Scientist: The target is integration host factor subunit beta, a bacterial protein that helps bend DNA, and the sequence may cover just one domain of it. The binder is a minibinder of 86 residues.
Target: MIKNDIALAIEKNSEFNRAKSLLIVESILKSLKAALEKNQKVEIRGFGSFRVVDKKTGFGRDIRRKKQIKIEKGKRIKFRSGQELKNTLVRK
Starting design: SSKKEEKEMRKALRALVKVVAKDLKEVKKGADKDDKEEIKEILAGLEKVEEMSKDPKVGAASLLELMAFTILIYLSFVAGYDALLQ

Here is the predicted structure of the unmutated complex.
Amino acid sequence: MIKNDIALAIEKNSEFNRAKSLLIVESILKSLKAALEKNQKVEIRGFGSFRVVDKKTGFGRDIRRKKQIKIEKGKRIKFRSGQELKNTLVRK
Amino acid sequence: SSKKEEKEMRKALRALVKVVAKDLKEVKKGADKDDKEEIKEILAGLEKVEEMSKDPKVGAASLLELMAFTILIYLSFVAGYDALLQ
Repeated sequence: MIKNDIALAIEKNSEFNRAKSLLIVESILKSLKAALEKNQKVEIRGFGSFRVVDKKTGFGRDIRRKKQIKIEKGKRIKFRSGQELKNTLVRK
Repeated sequence: SSKKEEKEMRKALRALVKVVAKDLKEVKKGADKDDKEEIKEILAGLEKVEEMSKDPKVGAASLLELMAFTILIYLSFVAGYDALLQ
């Protein structure tokens, strides 16, 4: 599902055909999955790092359904900006 | 050729940035204070990606890394981490 959505955006806005667009997306997703599963962290030079952290269990709010839901055990990704990106933010 | 492929990758990257930034701005509207600050920093990151996509000195390997960053943002804040695992 998500692979197709991303690949469609690439296909619509380039001369890459569908097959090549899917290959690009699949290659990137495979690399990201492997890195996050092994290291629980991906660092992107000039931007910062993404970390795999545990979700807080308990109850949260489902914005679409406007009601309280139980937050199940699982993982999420948290981003922390690096100094170079923070310097760009100060300029603004 | 290698130059033509880079040009097409830049077009694709810029389009992907626009889609992800639009969706991320919608997520920000419903986020709490701490998540809004995190999303603000991420939107600045996407702005830097767009700038780099226009820089002719940024080569194909760097363009792929920028696409990976943009996709990772989408997975982290729009689609959810579980979508990567499926």
What does the site look like?

Colleague: It's a greasy surface shared by the target's helices (I6, I28, L32) and strands (I44, F47, F50, F79), with charged residues around it, such as E15, K20, K78 and E84. The binder's helix 3 supplies most of the greasy contacts, while helices 1 and 2 add charged ones. Both the complexes and the binding outcomes here are computed from models, not measured.

Scientist: Is there any predicted binding benefit from D34E with I42L, both in the binder's helix 2?

Colleague: Yes, a plain predicted benefit, so both mutations are carried forward. D34 has no steady contact, whereas E34 forms a salt bridge with the target's K78. I42 packs on the target's F79, and L42 reaches F50 as well. The longer acidic side chain probably helps at 34, but the mutations came together, so neither earns the credit alone.

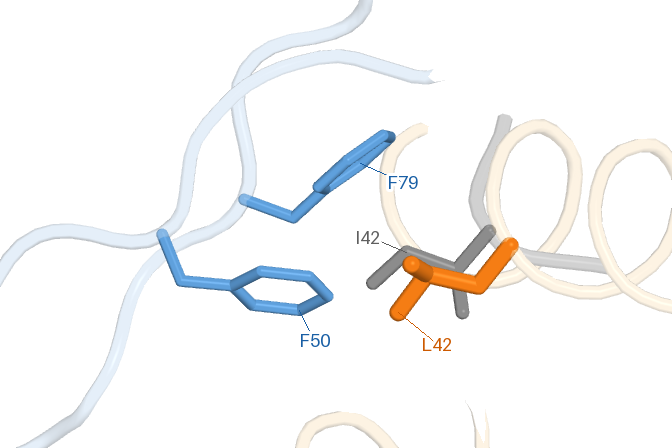
Close-up of I42L, with the old side chain in gray, the new one in orange and the target's F50 and F79 in blue. Each close-up shows one of several predicted models, with close polar atoms joined by dashes; only those that persist from model to model count as bonds in the text.

Scientist: In terms of binding, is A15E in helix 1 plus K48R in helix 2 an improvement or a regression?

Colleague: A regression, by prediction, so the working design stays as it was. The binder's A15 packs on the target's N13; its replacement hydrogen-bonds to N13 and gains a salt bridge with K12. K48 packs on F47, pairs with E84 and hydrogen-bonds to the backbone of G46, but R48 keeps only the F47 packing. The contacts don't settle which mutation costs more.

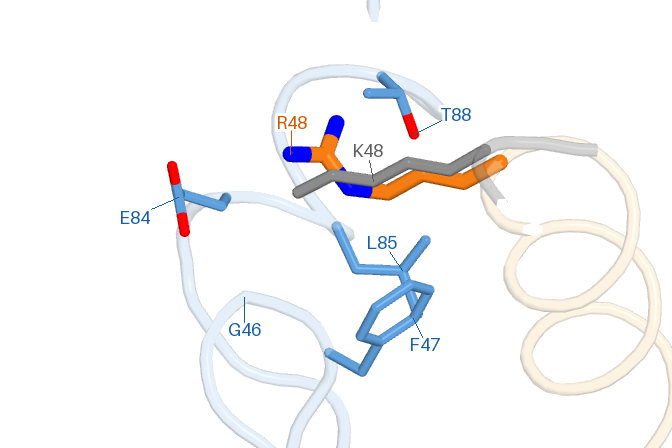
Close-up of K48R beside the target's G46, F47, E84, L85 and T88.

Scientist: Compared with the working design, does E8Y in helix 1, E41L in helix 2 and A68I in helix 3 improve binding?

Colleague: No, predicted binding is on a par, and the working design is kept. E8 packs on the target's F16 but sits near E15, a like charge; Y8 packs on F16, K20 and I24. L41 loses a hydrogen bond to S81, though it still packs on L89. A68 barely reaches I28 and L32, while I68 packs on both. The added greasy contact may offset the lost polar one.

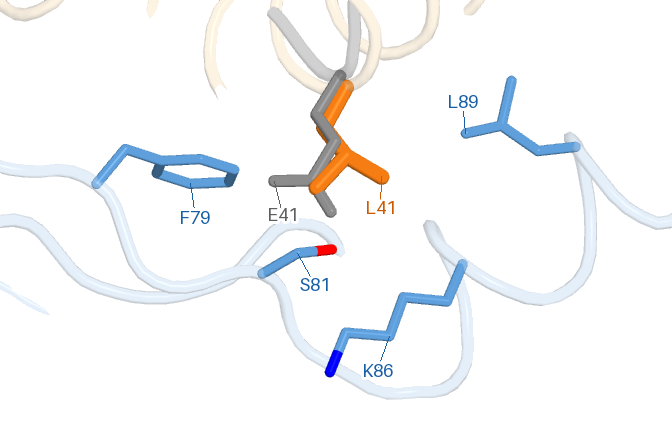
Close-up of E41L beside the target's F79, S81, K86 and L89.

Scientist: If I introduce K48E in helix 2 and I71A in helix 3, does binding go down?

Colleague: Yes, the models predict a large drop, and neither mutation is kept. K48 pairs with the target's E84, and E48 keeps only the packing on F47. I71 packs on I6, I28 and L32, where A71 barely touches I28. A likely reason is an acid placed near the target's acid plus a greasy side chain cut short, though the two effects can't be separated.

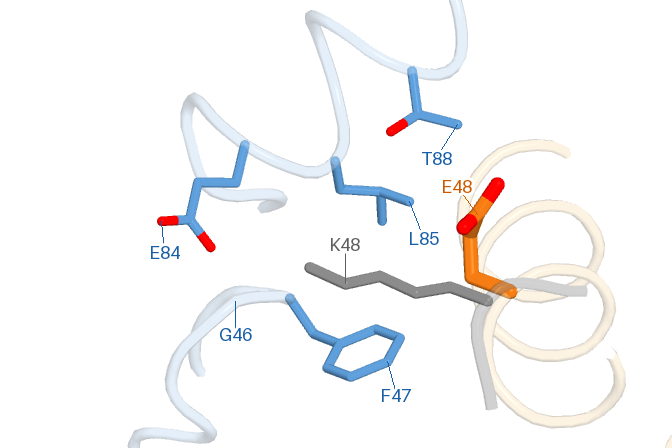
Close-up of K48E beside the target's G46, F47, E84, L85 and T88.

Scientist: Does the design with K11L in helix 1, A44L in helix 2 and E65S in helix 3 bind the target more tightly?

Colleague: No, predicted binding is essentially unchanged, so the working design stands. K11 has a salt bridge with the target's E15, and L11 barely touches S14. A44 packs on L89 alone, while L44 also covers L85 and T88. E65 packs on I44, which S65 hardly meets. The larger greasy side chain at 44 may be making up for the other losses.

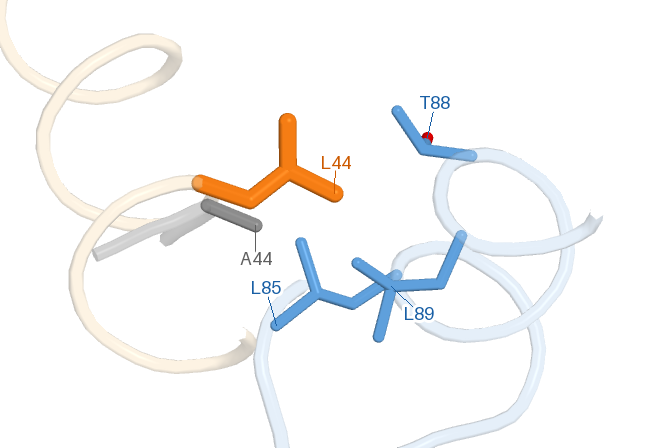
Close-up of A44L beside the target's L85, T88 and L89.

Scientist: Any binding benefit from D35N and E38R, both in helix 2?

Colleague: No benefit, no harm, according to the prediction; the working design stays. D35 barely touches the target's R76, and N35 has no steady contact. E38 does much more: it pairs with R76, packs on K78 and F79, and hydrogen-bonds to the backbone of F79. R38 barely touches F79. With so much lost, a drop would be expected, and the contacts don't explain why there is none.

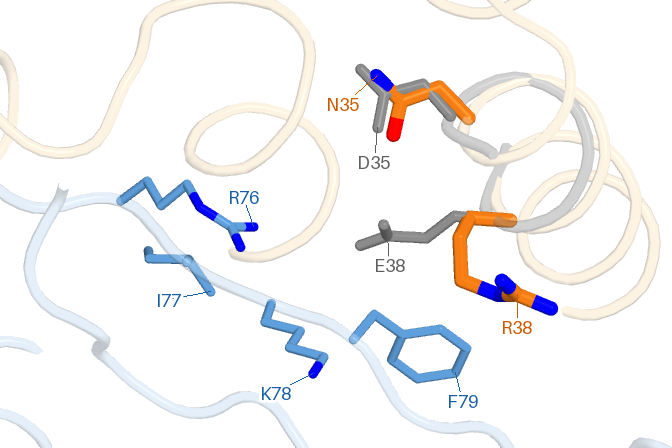
Close-up of E38R and D35N beside the target's R76, I77, K78 and F79.

Scientist: Are I71L and L72Y, neighbors in helix 3, an improvement or a regression?

Colleague: A regression, and a large one by prediction, so neither is adopted. I71 packs on the target's I6, I28 and L32, and L71 loses L32. L72 packs on L32, V42, I44 and F50, but Y72 keeps only L32 and F50. Tyrosine is bulkier and more polar than leucine, which probably suits this greasy spot poorly.

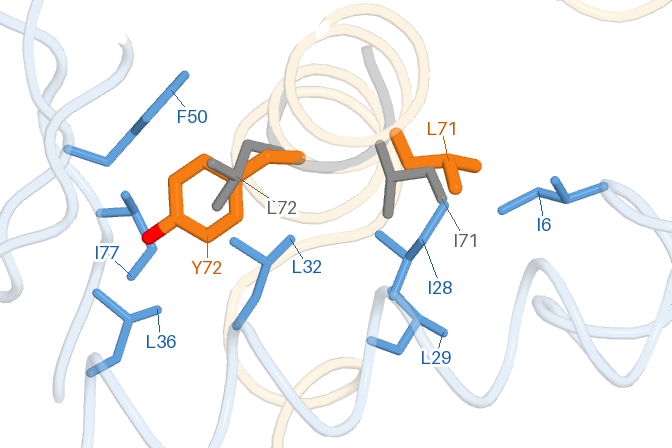
Close-up of L72Y and I71L among target residues including I6, I28, L32 and F50.

Scientist: What about E8Q and A12N in helix 1 with L42W in helix 2: is binding better than the working design's?

Colleague: No, binding is predicted to decline sharply, and the working design is retained. In that design, E8 and A12 pack on the target's F16, and L42 packs on F50 and F79. The models don't settle on a reliable placement for the new design, so there are no new contacts to compare and no way to say which mutation does the damage.

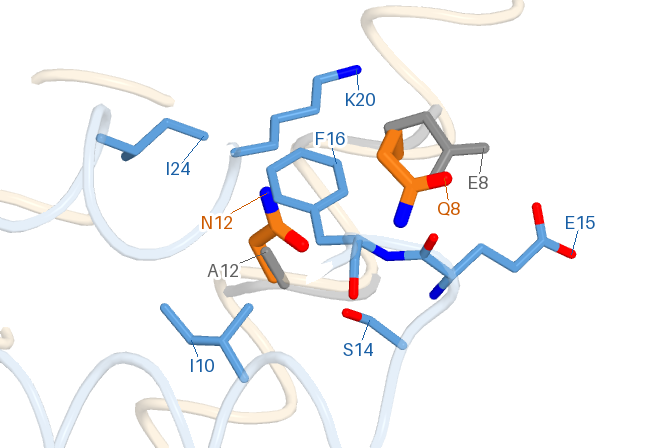
Close-up of E8Q and A12N, laid onto the earlier design's pose, near target residues including S14, E15 and F16.

Scientist: If I introduce A12S in helix 1 and M67F in helix 3, does binding drop?

Colleague: Yes, it is predicted to drop, so both are left out. A12 packs on the target's F16; S12 packs on I10 instead and gains a hydrogen bond to S14. M67 packs on I24 and I28, while F67 packs on I10 and I28. These look like trades more than losses, so the contacts give no clear reason for the decline.

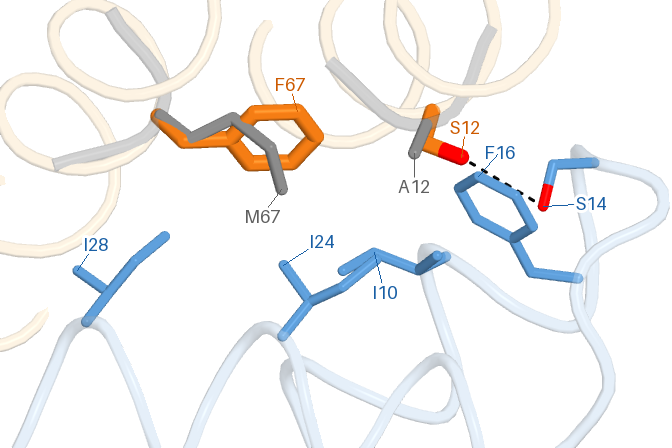
Close-up of A12S and M67F beside the target's I10, S14, F16, I24 and I28.

Scientist: Does the design with S62G in helix 3 and L85F in helix 4 bind more tightly?

Colleague: Yes, tighter binding is predicted, and both mutations join the working design. Position 62 has no steady contact before or after. L85 barely touches the target's K33 and E37, whereas F85 packs on both, probably because the larger aromatic ring covers more surface. That makes L85F the easier one to explain, but S62G was never tried without it.

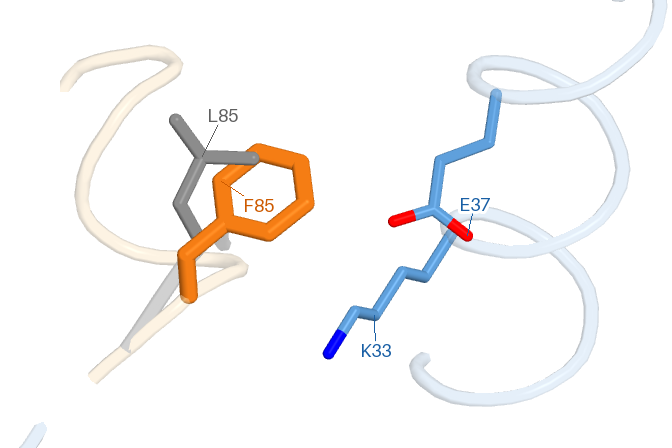
Close-up of L85F beside the target's K33 and E37.

Scientist: On that new working design, is there any benefit from K48R in helix 2 with F77Y in helix 3?

Colleague: None predicted, and no harm either, so the working design is unchanged. R48 again keeps the packing on the target's F47 but loses the salt bridge with E84 and the hydrogen bond to the backbone of G46. F77 barely touches R76, while Y77 packs on F79 and hydrogen-bonds to its backbone. The gain at 77 may balance the loss at 48.

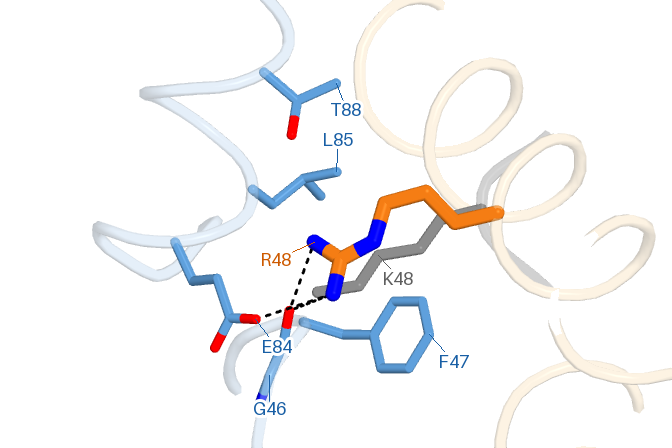
Close-up of K48R, tried here with F77Y, beside the target's G46, F47, E84, L85 and T88.

Scientist: Is E5Q in helix 1, with E38G and E47K in helix 2, a step up or a step down?

Colleague: A big step down, by prediction, and none of the three is kept. E5 packs on the target's F16 and pairs with K20; Q5 has no steady contact. G38 loses everything E38 has with R76, K78 and F79. Position 47 has no steady contact either way. Removing acids that face basic residues probably hurts, but E38R held level earlier, so position 38 may not be the main cause.

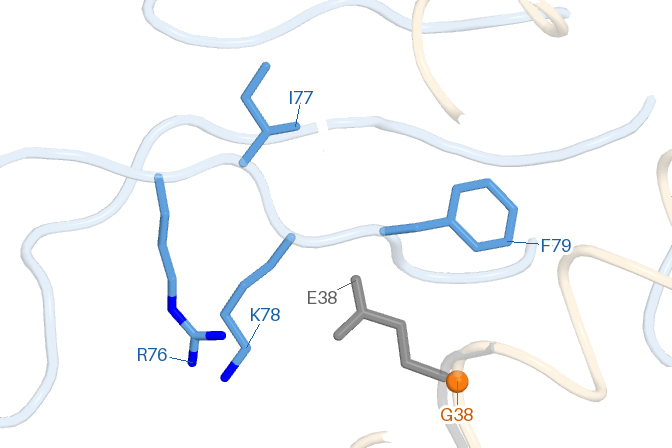
Close-up of E38G beside the target's R76, I77, K78 and F79.

Scientist: Do L42Q in helix 2 and I73A with A79G in helix 3 improve binding over the working design?

Colleague: No, binding is predicted to decline, and the working design stays. L42 packs on the target's F50 and F79, but Q42 keeps only F79. I73 also packs on F50, which A73 barely touches. Position 79 barely touches I2 before or after. A polar side chain and a shortened one probably leave the greasy F50 poorly covered.

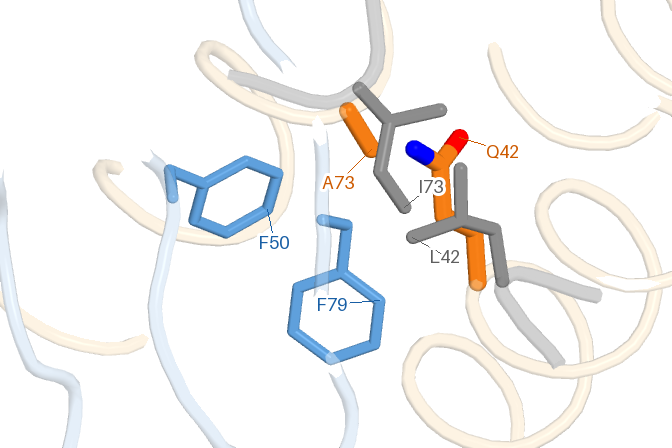
Close-up of L42Q and I73A beside the target's F50 and F79.

Scientist: If I introduce E8M in helix 1 with E34I and L42V in helix 2, does binding go down?

Colleague: Yes, a drop is predicted, so these are set aside. M8 still packs on the target's E15 and F16 but loses the hydrogen bond to the backbone of E15. E34 pairs with K56 and K78, and I34 has no steady contact. V42 keeps F79 and loses F50. Lost charge pairing and a shorter greasy side chain are both plausible causes.

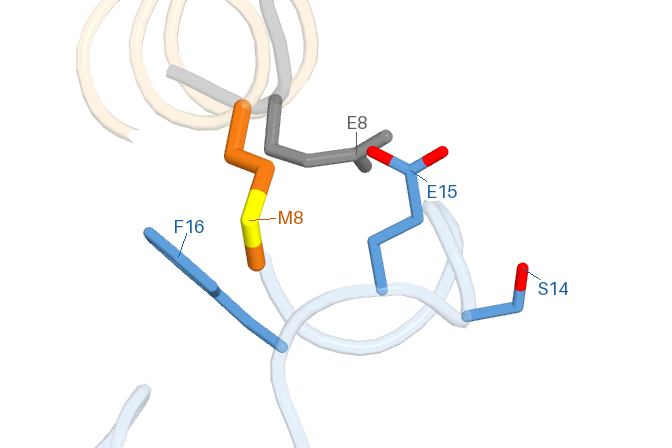
Close-up of E8M beside the target's S14, E15 and F16.

Scientist: Does the design with L16Y in helix 1, L42Y in helix 2 and F69L in helix 3 bind more tightly?

Colleague: No, binding is predicted to be far weaker, and the working design is kept. Y16 holds the target's I6 and adds A9, so its contacts show no loss. Y42 keeps F79 but not F50. F69 packs on I44, F47, F50 and F79, and L69 loses F79. Replacing the large aromatic ring at 69 may matter, but it can't be singled out.

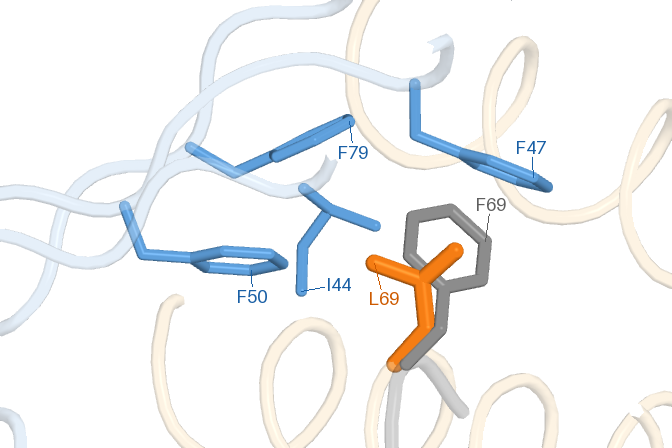
Close-up of F69L beside the target's I44, F47, F50 and F79.

Scientist: Any benefit from K48A in helix 2, L75A in helix 3 and Y81F in helix 4?

Colleague: Neither benefit nor harm is predicted, so the working design stands. A48 keeps the packing on the target's F47 and loses both polar contacts. L75 packs on I2, which A75 barely touches. F81 keeps Y81's packing on V52, K75 and I77 and adds R76. The aromatic ring seems to be what counts at 81, and its extra packing may offset the losses.

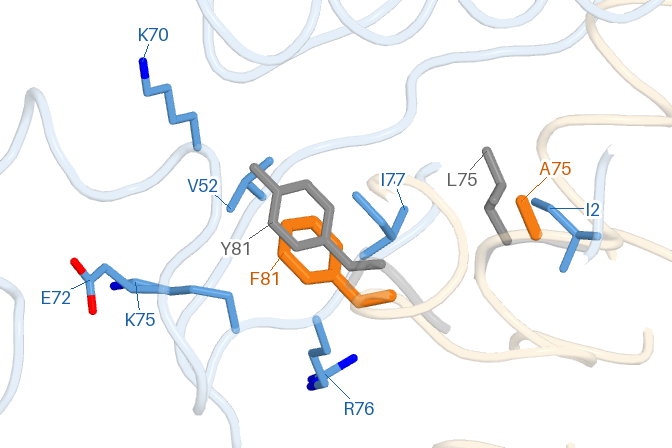
Close-up of Y81F and L75A among target residues including I2, V52, K75, R76 and I77.

Scientist: And V19I in helix 1, K48R in helix 2 and A83S in helix 4: an improvement or a regression?

Colleague: An improvement, by prediction, and all three are carried forward. Position 19 barely touches the target's A9 either way, and S83 barely touches I2, where A83 packs. This time R48 keeps the salt bridge with E84, the hydrogen bond to the backbone of G46 and the packing on F47, and it adds packing on G46. Those retained contacts may help, though the three mutations aren't separated.

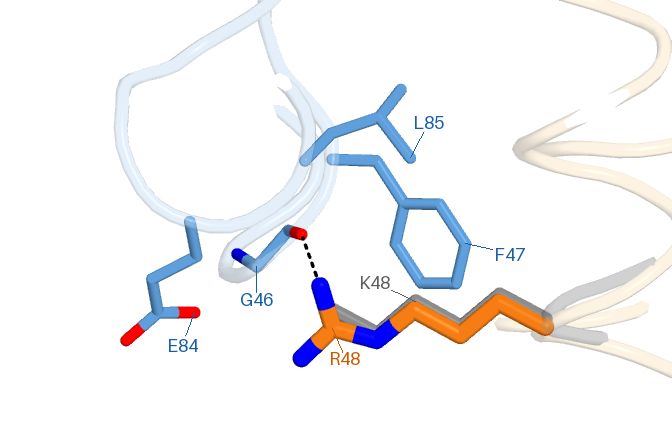
Close-up of K48R, tried here with V19I and A83S, beside the target's G46, F47, E84 and L85.

Scientist: So which design is best overall?

Colleague: This last one, predicted to bind far better than the start. It carries V19I, D34E, I42L, K48R, S62G, A83S and L85F.
Final design: SSKKEEKEMRKALRALVKIVAKDLKEVKKGADKEDKEEIKELLAGLERVEEMSKDPKVGAAGLLELMAFTILIYLSFVAGYDSLFQ

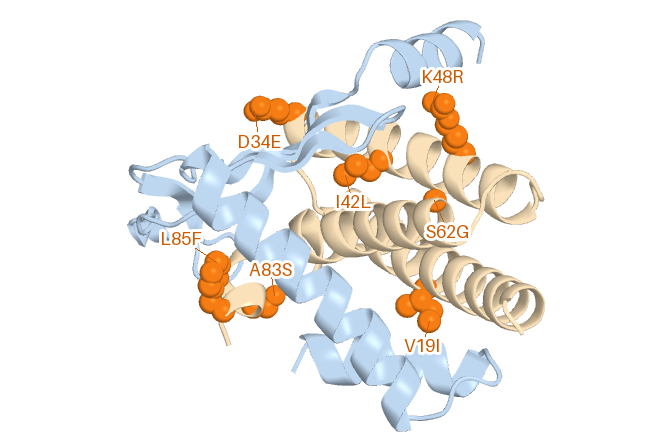
The whole final complex, with the target in pale blue, the binder in pale orange and the side chains that differ from the start as orange spheres.

Scientist: What does this target want from a binder?

Colleague: The predictions favor a greasy core first. F69, I71 and L72 in helix 3 cover the target's I6, I28, L32, I44, F47 and F50, and every design that changed them fell far behind, always with other mutations present. Position 42 favors leucine, which meets F50 and F79: designs with W, Q, V or Y there all declined, again in company.

Around that core, acids suit the target's basic residues: E5 faces K20, and E34 faces K56 and K78. E38 faces R76, but its role is less certain, since E38R held level. At 48, a basic residue suits E84, and arginine is in the best design. Even so, alanine there held level, so the charge looks helpful but not essential. An acid at 48 is best avoided. At 85, an aromatic ring over K33 and E37 looks favorable.

Keep position 12 small and nonpolar, as designs with N or S there declined. Positions 44, 75 and 81 seem more forgiving, at least for the mutations tried. Since every design changed more than one residue, these are leanings to test one mutation at a time.